Sequence variants of an antibody Fv against a DUF1840 domain-containing protein

The target is a DUF1840 domain-containing protein with the sequence: MITFKSKAAQDLDVLKDFAVYVLGLVGKQLGERGVITSDELDGAIAKLEDAVSQAKQARAEHAGHFHEDEPDHAHHEVPPSLAQRVAPFLTMLREAKAQNADIHWGF

The starting Fv, numbered sequentially along each chain, is: VH: EVQLVQSGAEVKKPGSSVKVSCKASGYTFRSSVDSWVRQAPGQGLEWMGEILPDIERTYYAQKFQGRVTITADESTSTAYMELSSLRSEDTAVYYCARLKLIDNYFDYWGQGTLVTVSS VL: NFMLTQPHSVSESPGKTVTISCTRSSGIDGSNAVQWYQQRPGSAPTTVIYRNTNRPSGVPDRFSGSIDSSSNSASLTISGLKTEDEADYYCQSYDESLYTTVFGGGTKLTVL

This is the structural model for those sequences.
Amino acid sequence: MITFKSKAAQDLDVLKDFAVYVLGLVGKQLGERGVITSDELDGAIAKLEDAVSQAKQARAEHAGHFHEDEPDHAHHEVPPSLAQRVAPFLTMLREAKAQNADIHWGF
Amino acid sequence: EVQLVQSGAEVKKPGSSVKVSCKASGYTFRSSVDSWVRQAPGQGLEWMGEILPDIERTYYAQKFQGRVTITADESTSTAYMELSSLRSEDTAVYYCARLKLIDNYFDYWGQGTLVTVSS
Amino acid sequence: NFMLTQPHSVSESPGKTVTISCTRSSGIDGSNAVQWYQQRPGSAPTTVIYRNTNRPSGVPDRFSGSIDSSSNSASLTISGLKTEDEADYYCQSYDESLYTTVFGGGTKLTVL
């Protein structure tokens, strides 16, 4: 369990594997303790938004191959989109940016 | 260029307090951990505590809990370490150091402040 | 909490290799990340190894670090020993459970 902390947002608790993944998307490593500084937040937001946009485009390009109306899909969980998976973290980045605050972990 | 510049040497009497300053430049002060390490004459390094100014989070070594207070002033990029109820065994060089986050090691150190406690 | 134990002193001749040990007491599941600092007389410490094996920029490659998880130990190895390497050496680790930094007692390296 990794807790992201900021003076501008509520703590965000995530699984370690997700923390490694989402930090990797914004060009950060987990480490024992770490930070996304306020100066880095615009770049981090842009990288995460780009990853979401690329994932949306790839999904749209394959839309004709998805079986969204198949009967078994009602009982089979569709994997959450990248946008859905990163939404809490992206919200935290934006809240921190709005208050010119850092995001920390391991504290 | 990263620099940590500490206040000058002090001579103190037993039972008094000392407050050592550490002025940072060349990096974003509030985003880095300011750590304090002392060294008695002929002895090893002893970690005292630290502060992360952005969220005002402090941690202290158990030995110093109740006697040490570490604070930060973001407007001047200055950290302070105050040690109270001084004893002769508190005679030491006091260092501030920056913790490089992610890599979690002290990459820059102040020049040290000699505090002498004598009657 | 844990302690880091180092030999009090080691000595070796110029050109030879020396190894300084750092043994962690048992009872903590945590990071194996060990840092090594060099301190020359009258000077603040400087980092020679971080995260077990990494050298900061400017540190010669004759300084190397290693760990042995089975014995809860780390080692600093200095090959091609030079008289300028005569200093005190400290290992350091972080206790994630207590949020505290722990230093070893230090090792005085004499180059004869």

All structures and statements about binding here come from computation, not from experimental measurement.

The first step changes heavy-chain Arg57, which lies near the like-charged target Lys5, to Lys. With this edit in place, predicted binding is about the same as for the starting Fv, which remains the working design. Lys57 only grazes target Phe107, and heavy-chain Asp54 and light-chain Tyr99 lose contacts with target His104 and Phe107, respectively. Keeping the positive charge may explain the similar result.

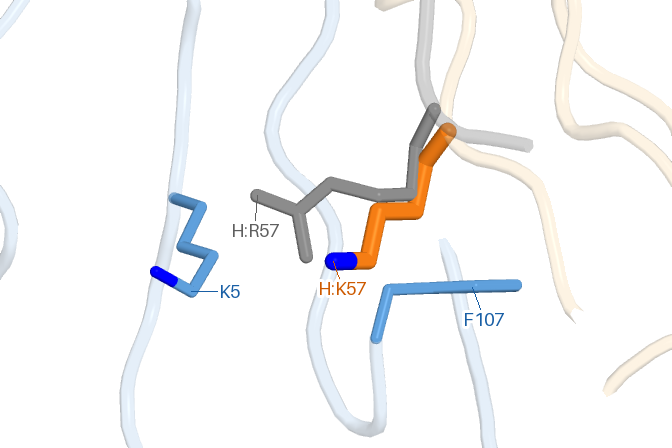
Heavy-chain Arg57 to Lys near target Lys5 and Phe107, with the old side chain gray, the new one orange and target residues blue. Only one of the repeated predictions is pictured each time, with dashes for its possible hydrogen bonds; the text follows the consensus of the predictions, so the two can differ.

Step two changes heavy-chain Ser31, a CDR-H1 residue hydrogen-bonded to target Asp102, to Tyr. Next to the working design, this variant is predicted to bind far worse. It cannot be placed reliably on the target, perhaps because the ring does not fit where a small hydroxyl side chain did.

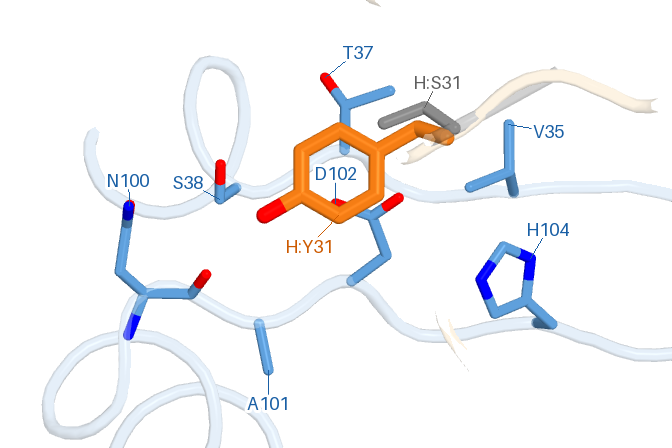
Heavy-chain Ser31 to Tyr, overlaid on the earlier pose, near target Ser38 and Asp102.

Step three concerns two CDR-H2 edits, heavy-chain Leu52 to Ser and Arg57 to Thr. The leucine rests against target His104 and Phe107, and the arginine neighbors target Lys5. Together the edits greatly impair predicted binding, leaving no well-defined complex. Loss of the leucine's nonpolar surface is a plausible cause, although the two effects cannot be separated.

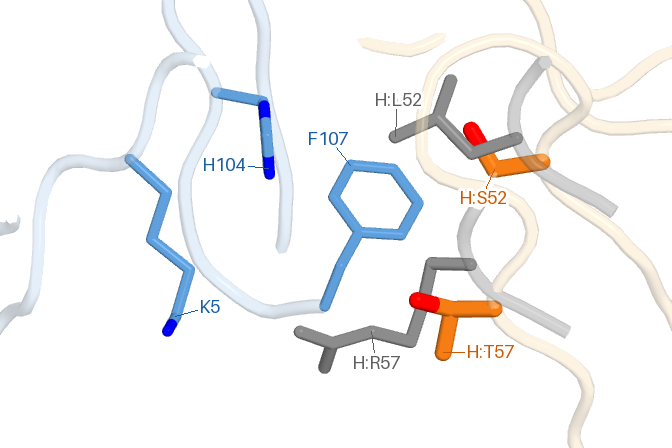
Heavy-chain Leu52 to Ser and Arg57 to Thr, with target Lys5, His104 and Phe107.

Step four pairs heavy-chain Arg30 to Lys with heavy-chain Leu99 to Asp. Arg30 forms a salt bridge with target Asp102 and hydrogen bonds to target Ser38 and the Asn100 backbone, while lying near target Lys7. Leu99 just brushes target Arg33. With both edits in place, computed binding is far weaker, and the binding mode is uncertain. Lysine may not reproduce the arginine's bonds, or aspartate may be poorly accommodated at the base of CDR-H3.

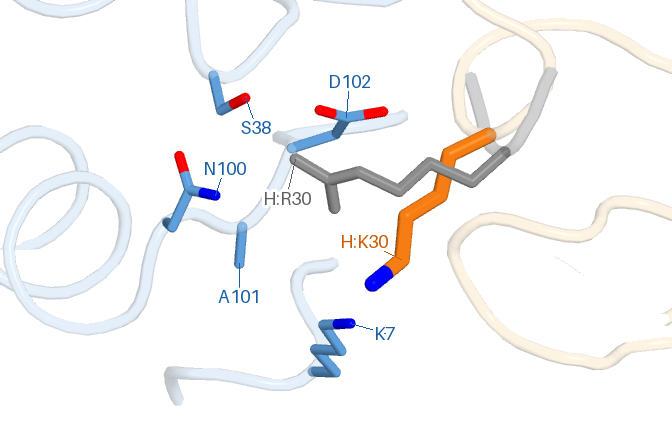
Heavy-chain Arg30 to Lys, overlaid on the earlier pose, near target Ser38, Asn100 and Asp102.

Step five changes the same heavy-chain Arg30 to Phe, along with heavy-chain Ile55, which contacts target His104, to Leu. The variant is predicted to bind about as well as the working design and is not retained. Phe30 only skims target Lys7, whereas Leu55 reaches target Lys5, Ser6 and His104, and light-chain Arg51 gains a hydrogen bond to target Gln29. These gains may offset the arginine's lost bonds, or those bonds may contribute little.

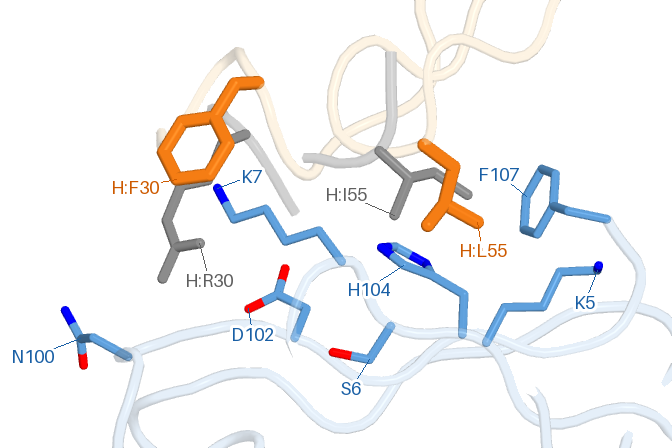
Heavy-chain Ile55 to Leu and Arg30 to Phe, with target Lys5, Ser6, Lys7 and His104.

Step six takes up a single edit, heavy-chain Leu52 to Asn, beside the rings of target His104 and Phe107. It sharply reduces predicted binding, and no dependable pose emerges. Because asparagine is close to leucine in size, its polarity is the likely problem.

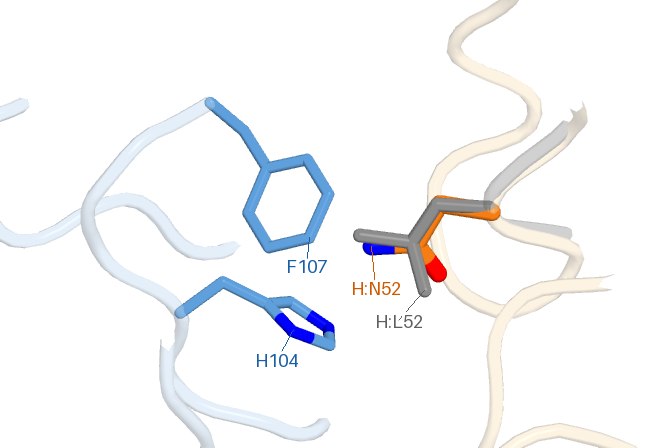
Heavy-chain Leu52 to Asn, overlaid on the earlier pose, beside target His104 and Phe107.

Step seven combines heavy-chain Arg30 to Leu with light-chain Ala33 to Val. The arginine bonds to target Ser38, Asn100 and Asp102, and the alanine lightly touches target Glu32. With these edits, modelled binding is far weaker, and the new contacts are unresolved. Since Arg30 is replaced without a net penalty in step five, crowding by valine is a possibility, but neither edit is tested alone.

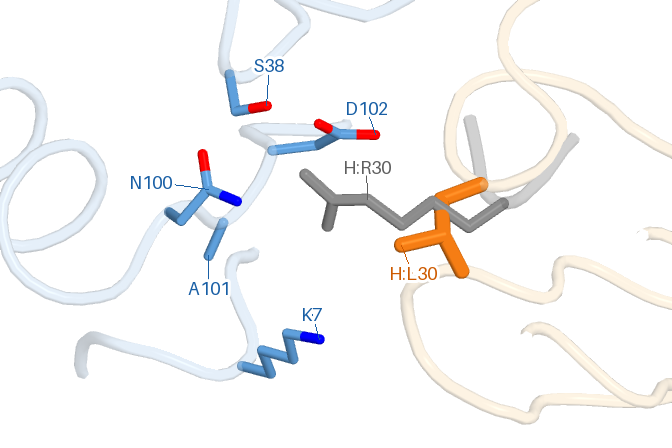
Heavy-chain Arg30 to Leu, overlaid on the earlier pose, near target Lys7, Ser38 and Asp102.

Step eight changes heavy-chain Leu52 to Tyr at its contact with target His104 and Phe107. Next to the working design, the variant is expected to bind far worse. No reliable complex is obtained, suggesting that the site has too little room for a bulky aromatic ring.

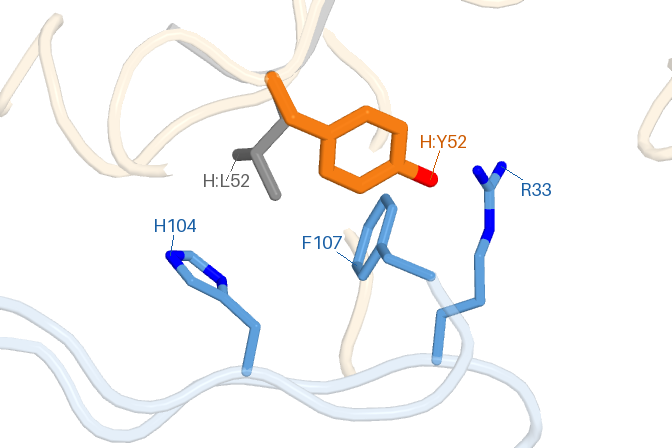
Heavy-chain Leu52 to Tyr, overlaid on the earlier pose, with target Arg33, His104 and Phe107.

Step nine involves heavy-chain Leu52 to Val at that same site and light-chain Tyr94 to Glu, where the tyrosine lies against target Arg33. The pair severely weakens predicted binding and leaves the pose undetermined. Valine may be too short to reach the target rings, and glutamate's complementary charge may not replace the tyrosine's broad surface. Either edit could be responsible.

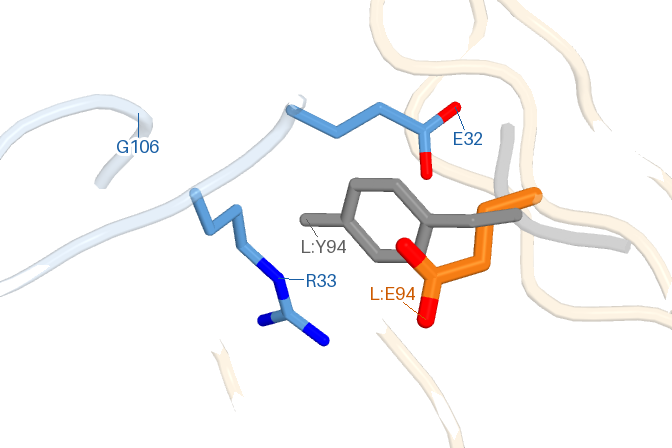
Light-chain Tyr94 to Glu, overlaid on the earlier pose, near target Glu32, Arg33 and Gly106.

Step ten changes heavy-chain Leu101 to Asp in CDR-H3, where the leucine covers target Arg33, Gly34, Val35 and Phe107. With aspartate in place, computed binding is far weaker. Its contacts cannot be assigned with confidence, but burying a carboxylate against valine and phenylalanine is probably costly, even with an arginine nearby.

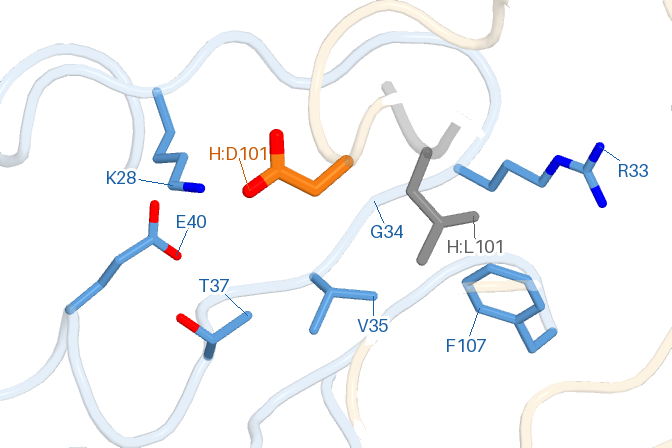
Heavy-chain Leu101 to Asp, with target Arg33, Gly34, Val35 and Phe107.

Step eleven joins heavy-chain Ile55 to Leu with light-chain Tyr99 to Lys. The old residues touch target His104 and Phe107, respectively. Next to the working design, still the starting Fv, this variant is predicted to bind better, and both edits are carried forward. Leu55 again spans target Lys5, Ser6 and His104, and Lys99 donates a hydrogen bond to the target Gly106 backbone. Heavy-chain Asp54 also no longer presses against the like-charged target Asp102. Each change could help, so neither edit takes sole credit.

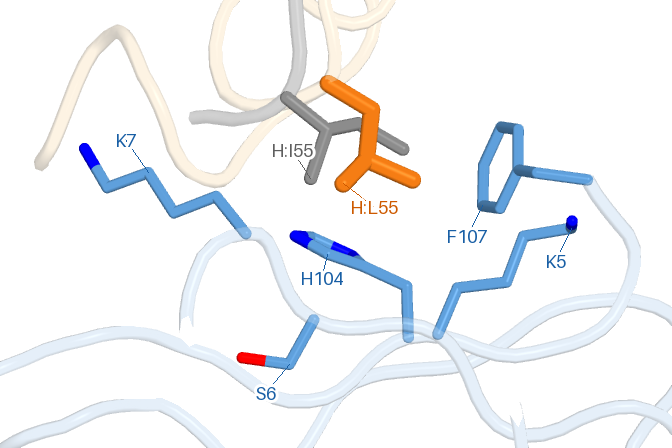
Heavy-chain Ile55 to Leu, with target Lys5, Ser6 and His104.

Step twelve concerns heavy-chain Arg30 to Tyr and heavy-chain Glu50 to Asp, replacing the salt-bridge partners of target Asp102 and Arg33, respectively. The edits greatly reduce predicted binding. Tyr30 leans on target Lys7, Asp50 scarcely reaches target Arg33, and heavy-chain Ser31 loses its hydrogen bond. The lost polar interactions probably outweigh gains elsewhere, such as a bond from light-chain Tyr94 to the target Gly106 backbone. The shorter acid is a reasonable suspect, though it is not isolated.

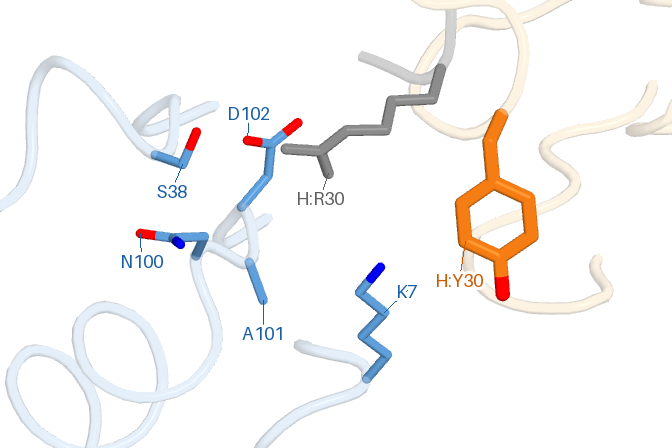
Heavy-chain Arg30 to Tyr, with target Lys7, Ser38, Asn100 and Asp102.

Step thirteen changes heavy-chain Ile102 to Asn. This CDR-H3 isoleucine lies against target Gly34 and Trp105 and shares a backbone hydrogen bond with target Arg33. With the edit in place, predicted binding is far stronger, and the variant becomes the working design. Asn102 hydrogen-bonds to the target Val35 backbone, while heavy-chain Asn104 trades its bonds to target Glu32 and Arg33 for one to the Arg33 backbone. A small amide appears to suit the available backbone groups here better than a hydrocarbon does.

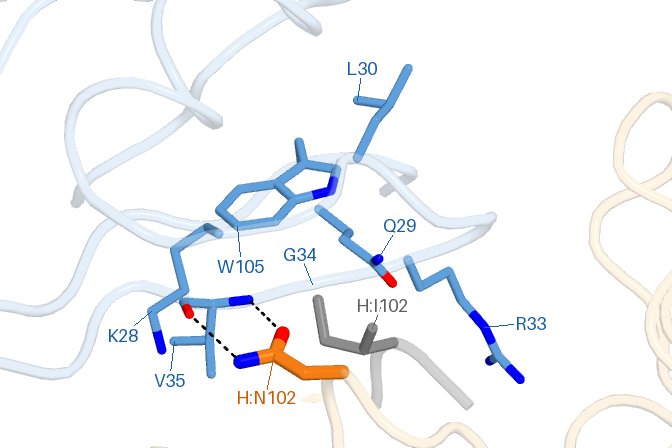
Heavy-chain Ile102 to Asn, with target Arg33, Gly34, Val35 and Trp105.

Step fourteen pairs heavy-chain Leu99 to Pro with heavy-chain Asn102 to His. The leucine has marginal contact with target Arg33, and the asparagine bonds to the target Val35 backbone. Next to the working design, the variant is predicted to bind worse and is set aside. Pro99 makes no persistent contact, His102 meets target Val35 and Thr37 without the hydrogen bond, and heavy-chain Leu101 loses its packing with target Arg33 and Phe107. The missing bond, a loop reshaped by proline, or both may account for this.

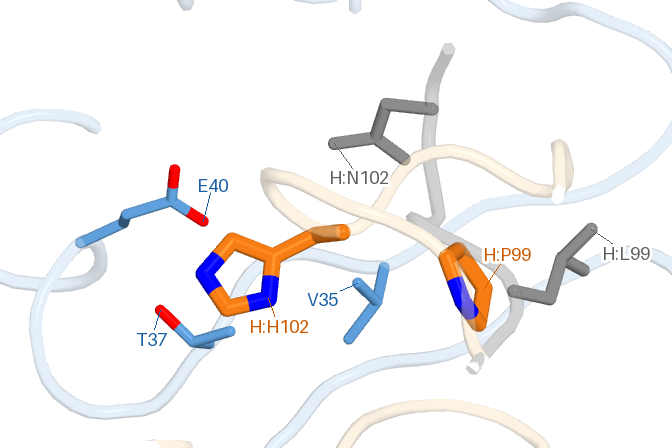
Heavy-chain Asn102 to His and Leu99 to Pro, with the old binder overlaid on the new pose, near target Val35, Thr37 and Glu40.

Step fifteen returns to heavy-chain Arg57 to Lys, with the arginine now resting against target Lys5. The edit leaves predicted binding essentially unchanged and is not kept. Lys57 stays close to target Lys5, so any charge repulsion presumably persists.

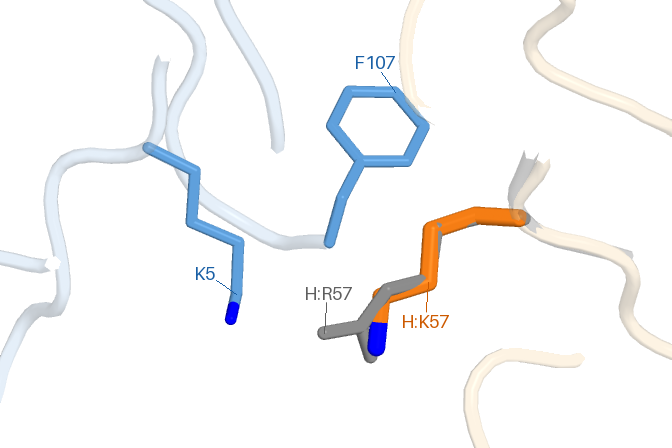
Heavy-chain Arg57 to Lys, with target Lys5 and Phe107.

The best design overall carries heavy-chain Ile55 to Leu, heavy-chain Ile102 to Asn and light-chain Tyr99 to Lys. Its interface is modelled with confidence, and it is predicted to bind far better than the starting Fv.

Its sequence is: VH: EVQLVQSGAEVKKPGSSVKVSCKASGYTFRSSVDSWVRQAPGQGLEWMGEILPDLERTYYAQKFQGRVTITADESTSTAYMELSSLRSEDTAVYYCARLKLNDNYFDYWGQGTLVTVSS VL: NFMLTQPHSVSESPGKTVTISCTRSSGIDGSNAVQWYQQRPGSAPTTVIYRNTNRPSGVPDRFSGSIDSSSNSASLTISGLKTEDEADYYCQSYDESLKTTVFGGGTKLTVL

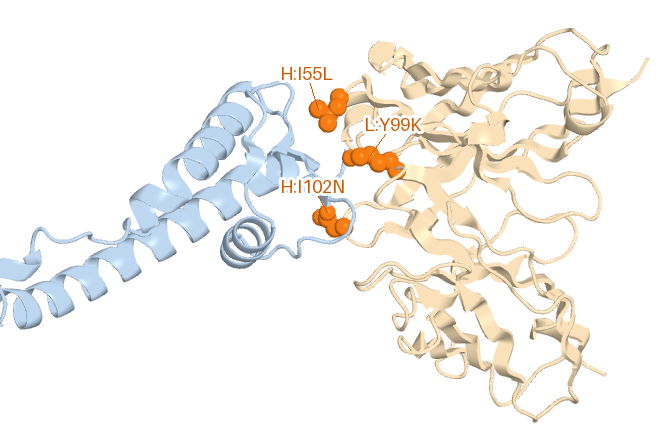
The whole final complex, with the target pale blue, the binder pale orange and side chains that differ from the start as orange spheres.

For this target, the predictions favor a nonpolar core surrounded by well-placed polar groups. Heavy-chain Val33, Leu52, Tyr59 and Leu101 gather around target Phe107, and leucine is preferred at heavy-chain positions 52 and 101 over the alternatives tried. The clearest gain comes from asparagine at heavy-chain 102, bonded to the target backbone. Heavy-chain Leu55 and light-chain Lys99 are favored as a pair, and heavy-chain 57 accepts arginine or lysine.

The predictions also favor keeping the small heavy-chain Ser31 beside target Asp102 and, on the weaker evidence of paired edits, heavy-chain Glu50 and light-chain Tyr94 beside target Arg33. In the heavy chain, they argue against a polar or bulky residue at 52, a large ring at 31 and a negative charge at 101.